# A minibinder against a hemerythrin-like protein, mutation by mutation

The target was the hemerythrin-like domain-containing protein from Magnetovibrio blakemorei.

Target sequence: MKVGHKVIDYDHQMLFNIANDLHHTVNAQGPDAIGKSLERLVQYIETHFAREEDLFSNTDYPNAEKHKKNHRDIENLVHDFSAAFASDPQSVDMEKLLGFLKEWLVKHIGQLDKGYIPYVIKAEKKLTYGHG

Starting binder sequence: SAAERRRLIDATARRMYRIAIPKAREAAADPGNPMAVRMAILSLNLKIKRHSRSAAVPREIRETLRSLQ

The two are predicted to dock like this:
């Protein structure tokens, strides 16, 4: 499940690792540990999406706005779950969130992330040679 | 008082559901994206679970969930 960009491929691996660690925490630890692990996941998601958007925003990538919308939608969802967990852990089905998020990540990487890479490479060559 | 607090909680939940229903239907209206429908359902269920412990769940919310599935 690689898109062919070293930094972004590392981010994707880390996202799955953090989500799996949270899954273990949900099954083995109390609300405080789960809350901390969930906050870590949220922060990594935001940082990763910001990194992707920095890469493709100054390119000819035609789906940039739709791609950013997809990022905001998932960020809003995980933020809502994180806020709900902080105020009432019993109101949150973490298994459903994590199952959905892992599936969302697989589809998002395969369908959208792979699409922007050629435009980033093209734009980087333009800047390197100074011919805009 | 407890009764006053319950009335405030119920009113807040009704206001939230009034906003959430059209947003869920709009989000689910992307016919080419099955993740959009599942995301809308997941978000709406979260709101229901947060508020159903202290407030009655309106019939409209249950009907909206049924129609999305």
């Amino acid at each position: 499940m690689k898109v062919g960009h070293k930094v972004i491929d590392y981010d994707h691996q880390m996202l799955f690792n953090i989500a799996n660690d949270l899954h273990h925490t949900v099954n083995a630890q109390g609300p405080d540990a789960i809350g901390k692990s969930l906050e870590r996941l949220v922060q990594y998601i935001e940082t990763h999406f910001a990194r992707e958007e920095d890469l493709f925003s100054n390119t000819d990538y035609p789906n940039a706005e739709k791609h950013k919308k997809n990022h905001r939608d998932i960020e809003n969802l995980v933020h809502d779950f994180s806020a709900a967990f902080a105020s009432d852990p019993q109101s949150v089905d973490m298994e459903k969130l994590l199952g959905f998020l892992k599936e969302w990540l697989v589809k998002h990487i395969g369908q959208l992330d792979k699409g922007y890479i050629p435009y980033v490479i093209k734009a980087e060559k333009k800047l390197t040679y100074g011919h805009g | 008082s407890a009764a006053e607090r319950r009335r405030l909680i119920d009113a807040t939940a009704r206001r939230m559901y009034r906003i959430a229903i059209p947003k869920a239907r709009e989000a689910a209206a992307d016919p080419g994206n099955p993740m959009a429908v599942r995301m809308a359902i997941l978000s709406l269920n979260l709101k229901i679970k947060r508020h159903s412990r202290s407030a009655a769940v309106p019939r409209e919310i249950r009907e909206t969930l049924r129609s999305l599935q």

All structures and binding outcomes described here are computational predictions, not experimental measurements.

## Arg38Gln and Leu42Ile

With Arg38Gln and Leu42Ile in its second helix, the variant was expected to be a weaker binder than the parent sequence. Gln38 still lay against the target's Phe100 but, being neutral, lost the salt bridge to Glu103. The β-branched Ile42 kept the target's Leu77, Phe81 and Phe100 but no longer reached Lys96. Either loss could have mattered, and neither mutation was kept.

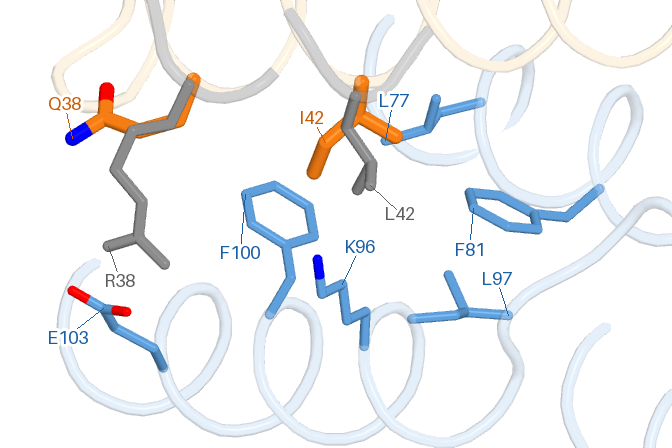
Leu42Ile and Arg38Gln near the target's Leu77, Phe81, Lys96, Phe100 and Glu103, with old side chains gray, new ones orange and target residues blue. These views use one predicted model apiece and draw its polar contacts as dashes; the text follows the consensus of the predictions, so the two can differ.

## Arg38Lys

Arg38Lys was predicted to be tolerated, with about the same outcome as the parent sequence. Lysine preserved both the contact with the target's Phe100 and the salt bridge to Glu103, although it sat near the like-charged Lys107. Either long, positive side chain apparently suited this position. Arg38 stayed.

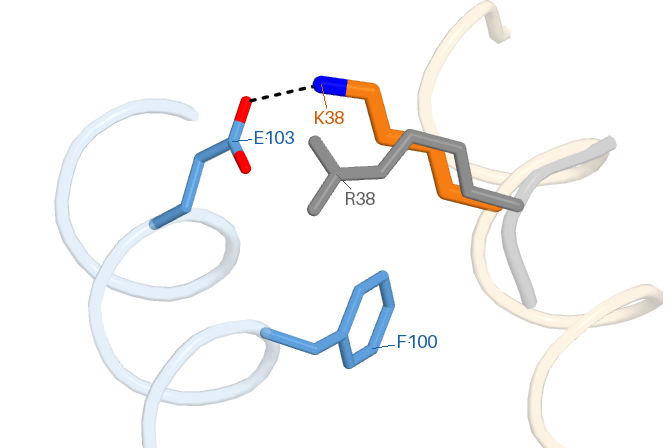
Arg38Lys beside the target's Phe100 and Glu103.

## Arg50Met and Arg53Met

Replacing two second-helix arginines, through Arg50Met and Arg53Met, made the variant less likely to bind, by the model. Met50 still touched the target's Ala84 but lost the hydrogen bond to Ser87. Met53 rested against the target's Asp88, without the former salt bridge to it or the hydrogen bond to Gln90. Methionines may have been a poor match for this polar edge, and both were dropped.

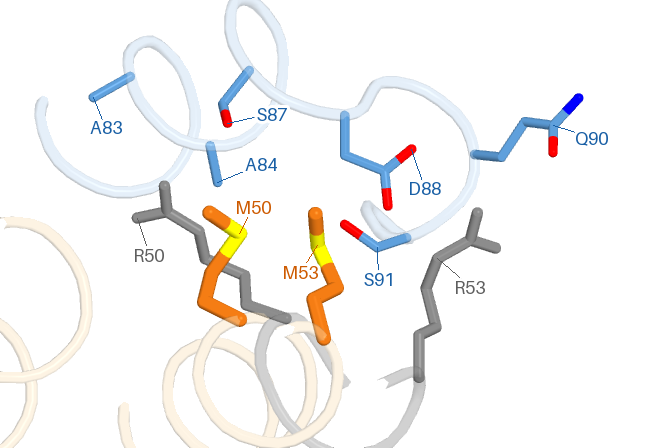
Arg50Met and Arg53Met near the target's Ala84, Ser87, Asp88 and Gln90.

## Ser43Glu

Ser43Glu was predicted to be damaging and was discarded. The small second-helix serine had only grazed the target's Leu77, and with glutamate the model could not place the binder reliably. A larger, negative side chain plausibly fitted badly near the target's hydrophobic Leu77 and acidic Asp80.

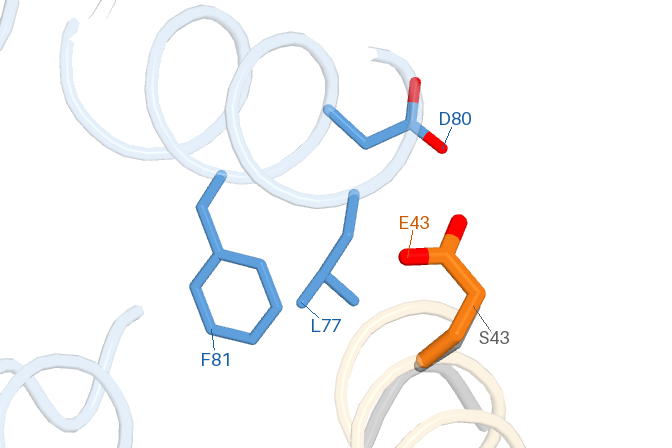
Ser43Glu with the target's Leu77, Asp80 and Phe81.

## Met39Trp

The Met39Trp variant was expected to be a much weaker binder and was rejected. Met39, in the second helix, had nestled against the target's Asp73, Ile74 and Phe100. Tryptophan left the binding arrangement uncertain, perhaps because its rigid rings were too bulky for that space.

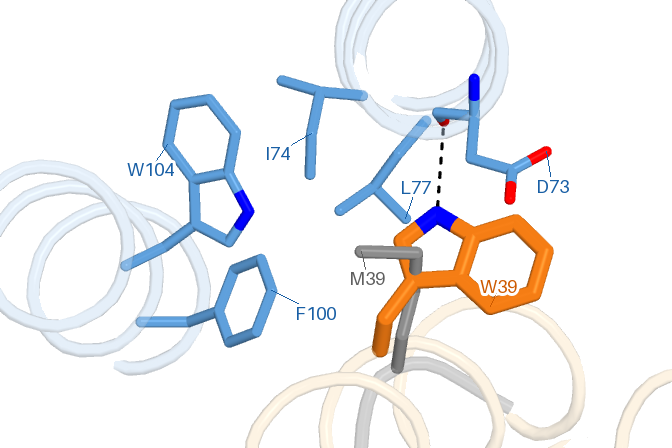
Met39Trp among the target's Asp73, Ile74, Leu77, Phe100 and Trp104.

## Met35Arg and Arg38Ile

Together, Met35Arg and Arg38Ile were predicted to be highly damaging. Met35 had lain against the target's Phe100, Glu103, Trp104 and Lys107, while Arg38 had paired with Glu103. The variant gave no dependable complex to inspect. Putting charge on an aromatic patch and removing the partner of an acid were both plausible causes, and the parent sequence stood.

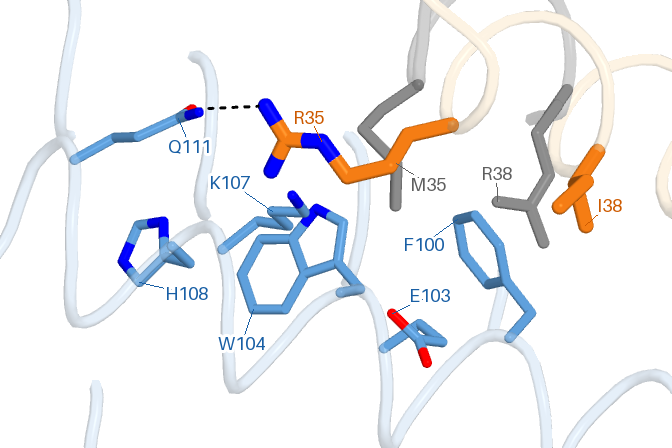
Met35Arg and Arg38Ile near the target's Phe100, Glu103, Trp104 and Lys107.

## Lys49Phe and Arg50Gln

By the model, the variant carrying Lys49Phe and Arg50Gln was less likely to bind. Phe49 leaned on the target's Ser91, which the lysine had only brushed. Gln50 lost the hydrogen bond to the target's Ser87 and retained only light contact with Ala84. An aromatic ring may have gained little beside a polar serine, though the two effects could not be separated. The pair was set aside.

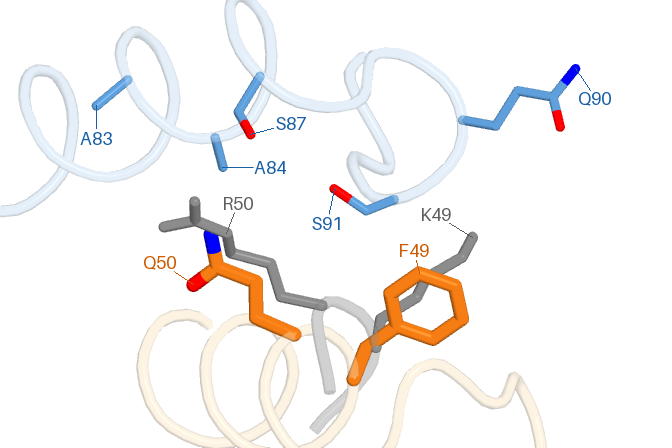
Lys49Phe and Arg50Gln near the target's Ala84, Ser87 and Ser91.

## Lys23Arg and Arg50Gln

Combining Lys23Arg with Arg50Gln was predicted to be advantageous, and this variant became the parent sequence. Position 23, in the first helix, had no persistent target contact with either side chain. Gln50 stayed against the target's Ala84 without bonding to Ser87, so that hydrogen bond appeared dispensable. The binder's Met39 also reached the target's Leu77, but it had done so in unsuccessful variants too. The contacts left the gain unexplained.

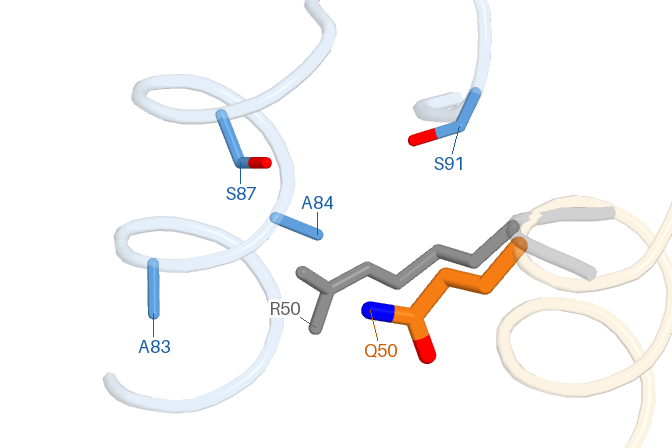
Arg50Gln beside the target's Ala84, Ser87 and Ser91.

## Met39Leu

Met39Leu gave a variant expected to be a weaker binder, and it was not adopted. Leucine held on to the target's Asp73 and Phe100 but lost Ile74 and Leu77, possibly because of its shorter reach. In the binder's loop, Asp30 lost a salt bridge to the target's Lys69 and moved away from the like-charged Asp73, while Gly32 lost a backbone hydrogen bond to Asn70.

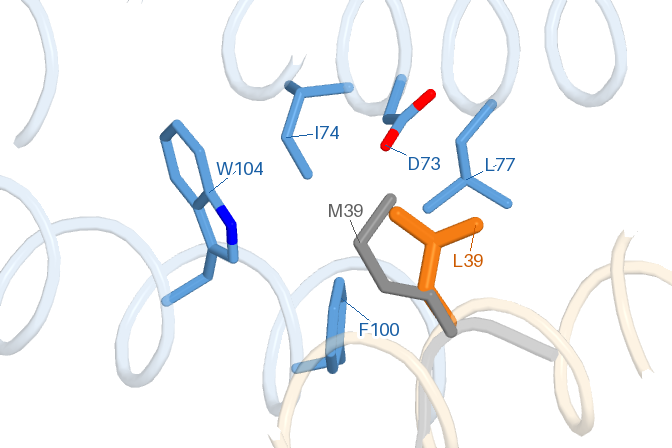
Met39Leu with the target's Asp73, Ile74, Leu77 and Phe100.

## Lys49Met

The model rated the Lys49Met variant less likely to bind, so Lys49 remained. Both side chains rested on the target's Ser91, and the binder's Asp30 and Gly32 lost the same contacts as in the previous variant. The local contacts offered no explanation, although lysine's charge may have suited this polar margin near the target's Asp93.

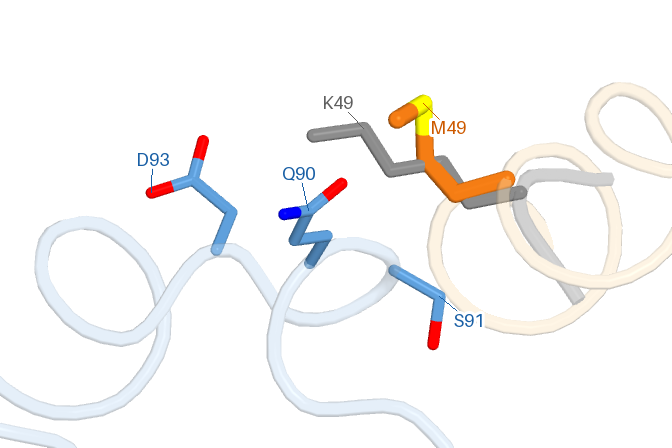
Lys49Met near the target's Gln90, Ser91 and Asp93.

## Ile19Lys and Leu44Ile

Ile19Lys in the first helix and Leu44Ile in the second were jointly predicted to be damaging, and were dropped. Neither position engaged the target consistently, before or after. The binder's Asp30 and Gly32 again lost their contacts, but any link to the mutations would have been indirect.

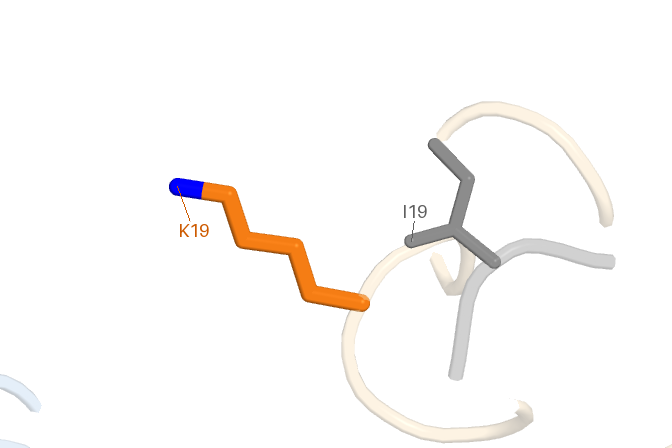
Ile19Lys, with the old binder laid onto the new pose and no target residue close enough to draw.

## Pro34Asn and Arg38Asn

A weaker binder was expected from Pro34Asn with Arg38Asn, and the parent sequence was retained. The loop proline had skimmed the target's Gln111, whereas Asn34 found no lasting partner. Asn38 still touched the target's Phe100 but, like glutamine earlier, could not form the salt bridge to Glu103. That loss was a plausible cause, as was a looser loop without proline.

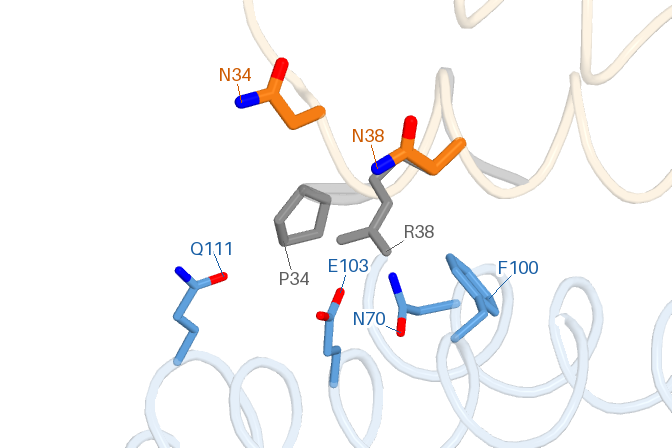
Pro34Asn and Arg38Asn near the target's Phe100, Glu103 and Gln111.

## Met16Asp and Met39Leu

The variant with Met16Asp and Met39Leu was expected to be a stronger binder, and both mutations entered the parent sequence. Position 16, in the first helix, had no regular target contact in either form. Leu39 touched the target's Asp73, Ile74 and Phe100, though not Leu77, and the binder's Asp30 switched its salt bridge from the target's Lys69 to Lys66.

Leu39 alone had fared worse in the same parent sequence, so Asp16 made the difference in this combination, perhaps by shifting how the binder's helices sat. The Asp30 and Gly32 contacts lost in the preceding variants were lost here too, which suggested they were not essential.

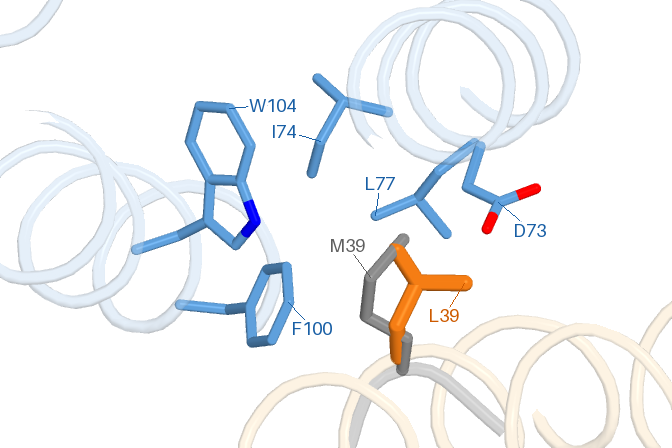
Met39Leu among the target's Asp73, Ile74, Leu77 and Phe100.

## Lys47Phe

Lys47Phe was predicted to be damaging and was not kept. The second-helix lysine had formed a salt bridge with the target's Asp80. Phenylalanine lay against the same residue but offered no complementary charge, probably a poor exchange.

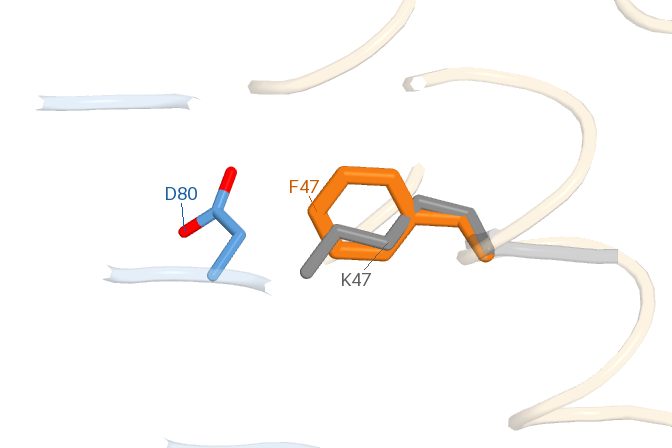
Lys47Phe beside the target's Asp80.

## Ile19Lys and Lys47Phe

Pairing Ile19Lys with Lys47Phe left the variant less likely to bind, by the model. Phe47 again gave up the salt bridge to the target's Asp80, and Lys19 formed one instead. The binder's Glu26 also paired with the target's Lys69, while Asp30 lost Lys66. The substitute bridges apparently did not compensate, and both mutations were discarded.

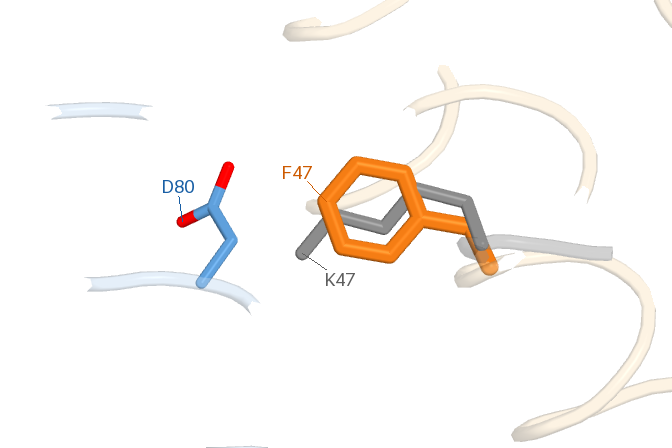
Lys47Phe next to the target's Asp80.

## Asp10Ala

Asp10Ala made the variant more likely to bind, by the model, and was carried into the parent sequence. Neither residue at this first-helix position made stable contact with the target, so the interface did not explain the gain. Alanine favors helices more than aspartate does and may have steadied the binder's fold.

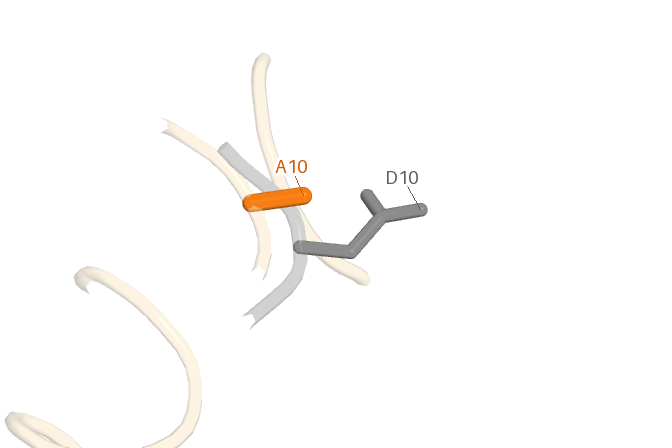
Asp10Ala, with no target residue close enough to draw.

## Ile19Lys

On its own, Ile19Lys was expected to give a weaker binder, and Ile19 stayed. This time the lysine, like the isoleucine, found no consistent target partner. The contacts gave no reason for the decline, though a hydrophobic residue here may have supported the binder's own structure.

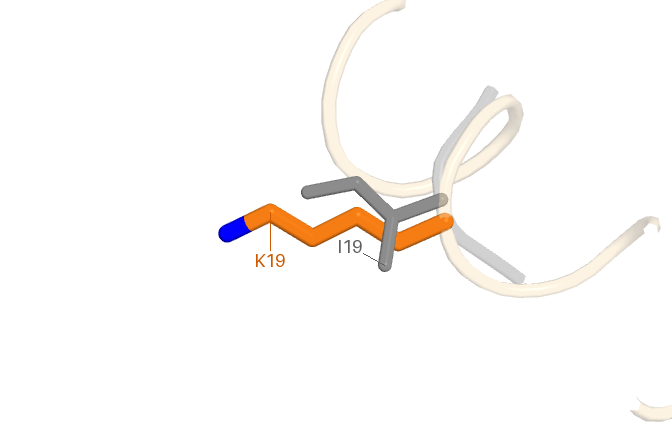
Ile19Lys, with no target residue near enough to show.

## Thr12Arg and Lys47Phe

The combination of Thr12Arg and Lys47Phe was predicted to be severely damaging and was rejected. Position 12, in the first helix, did not engage the target with either residue. Phe47 once more replaced the salt bridge to the target's Asp80 with an uncharged contact, making it the more obvious suspect.

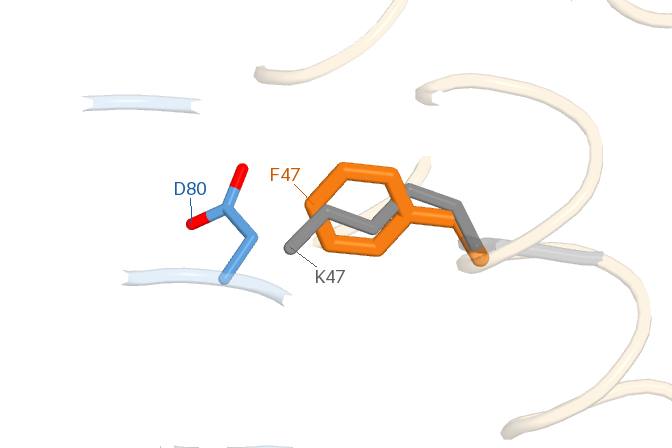
Lys47Phe against the target's Asp80.

## Lys47Phe in the Ala10 parent sequence

With Lys47Phe alone, the variant was far less likely to bind, by the model, so the parent sequence was unchanged. Phe47 lost the salt bridge to the target's Asp80, and the binder's Arg23 took it up. Meanwhile the binder's Glu26, Asp30 and Leu39 lost their respective contacts with the target's Lys69, Lys66 and Ile74. Phe47 thus sufficed for a large decline without Arg12, possibly by unsettling the wider interface.

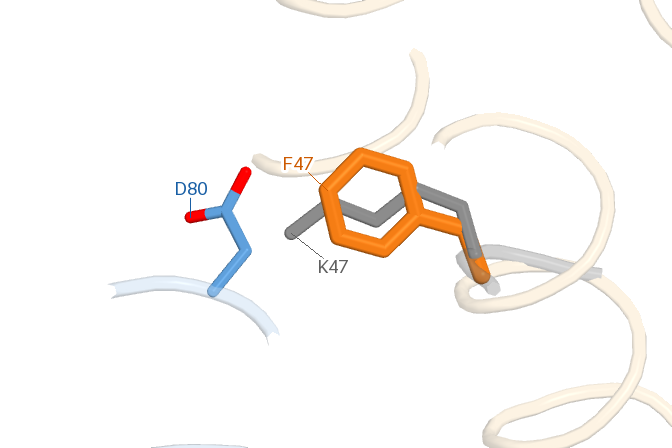
Lys47Phe and the target's Asp80.

## What the predictions favored

The best design carried Asp10Ala, Met16Asp, Lys23Arg, Met39Leu and Arg50Gln. It was expected to be a much stronger binder than the starting design, and its interface was modelled with confidence.

Final binder sequence: SAAERRRLIAATARRDYRIAIPRAREAAADPGNPMAVRLAILSLNLKIKQHSRSAAVPREIRETLRSLQ

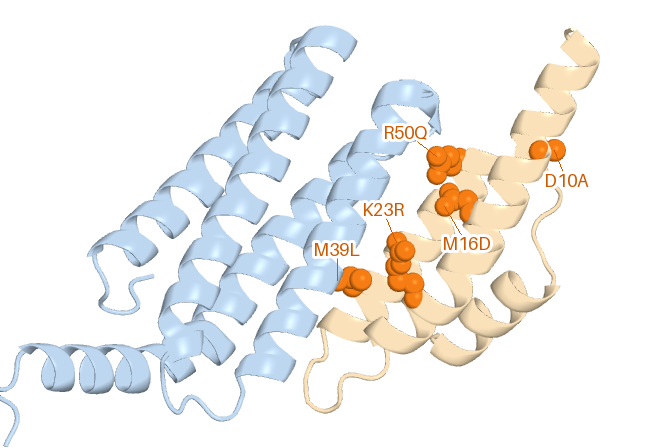
The whole final complex, with the target pale blue, the binder pale orange and side chains that differ from the start as orange spheres.

The predictions favored a second helix presenting medium-sized hydrophobic side chains. The binder's Met35 covered the target's Phe100 and Trp104, Leu39 met Ile74 and Phe100, Leu42 met Leu77, Phe81 and Phe100, and Leu46 met Phe81 and Ala84. Of these, only position 39 was varied alone, and leucine improved the design there only alongside Asp16.

Around this core, the model preferred positive side chains facing the target's acids: arginine or lysine at binder position 38 for Glu103, and lysine at 47 for Asp80. Other bridges to Asp80 did not rescue Phe47. At the margins, the binder's Lys49 and Gln50 rested on the target's Ser91 and Ala84, and its loop residue Asp30 paired with the target's Lys66.

The binder mutations to avoid, on these predictions, were tryptophan at 39, glutamate at 43, phenylalanine at 47, methionine at 49 and lysine at 19. Neutral residues at 38 also fared poorly, though always with a second mutation. Away from the target, the predictions favored alanine at binder position 10 and, in the presence of Leu39, aspartate at 16.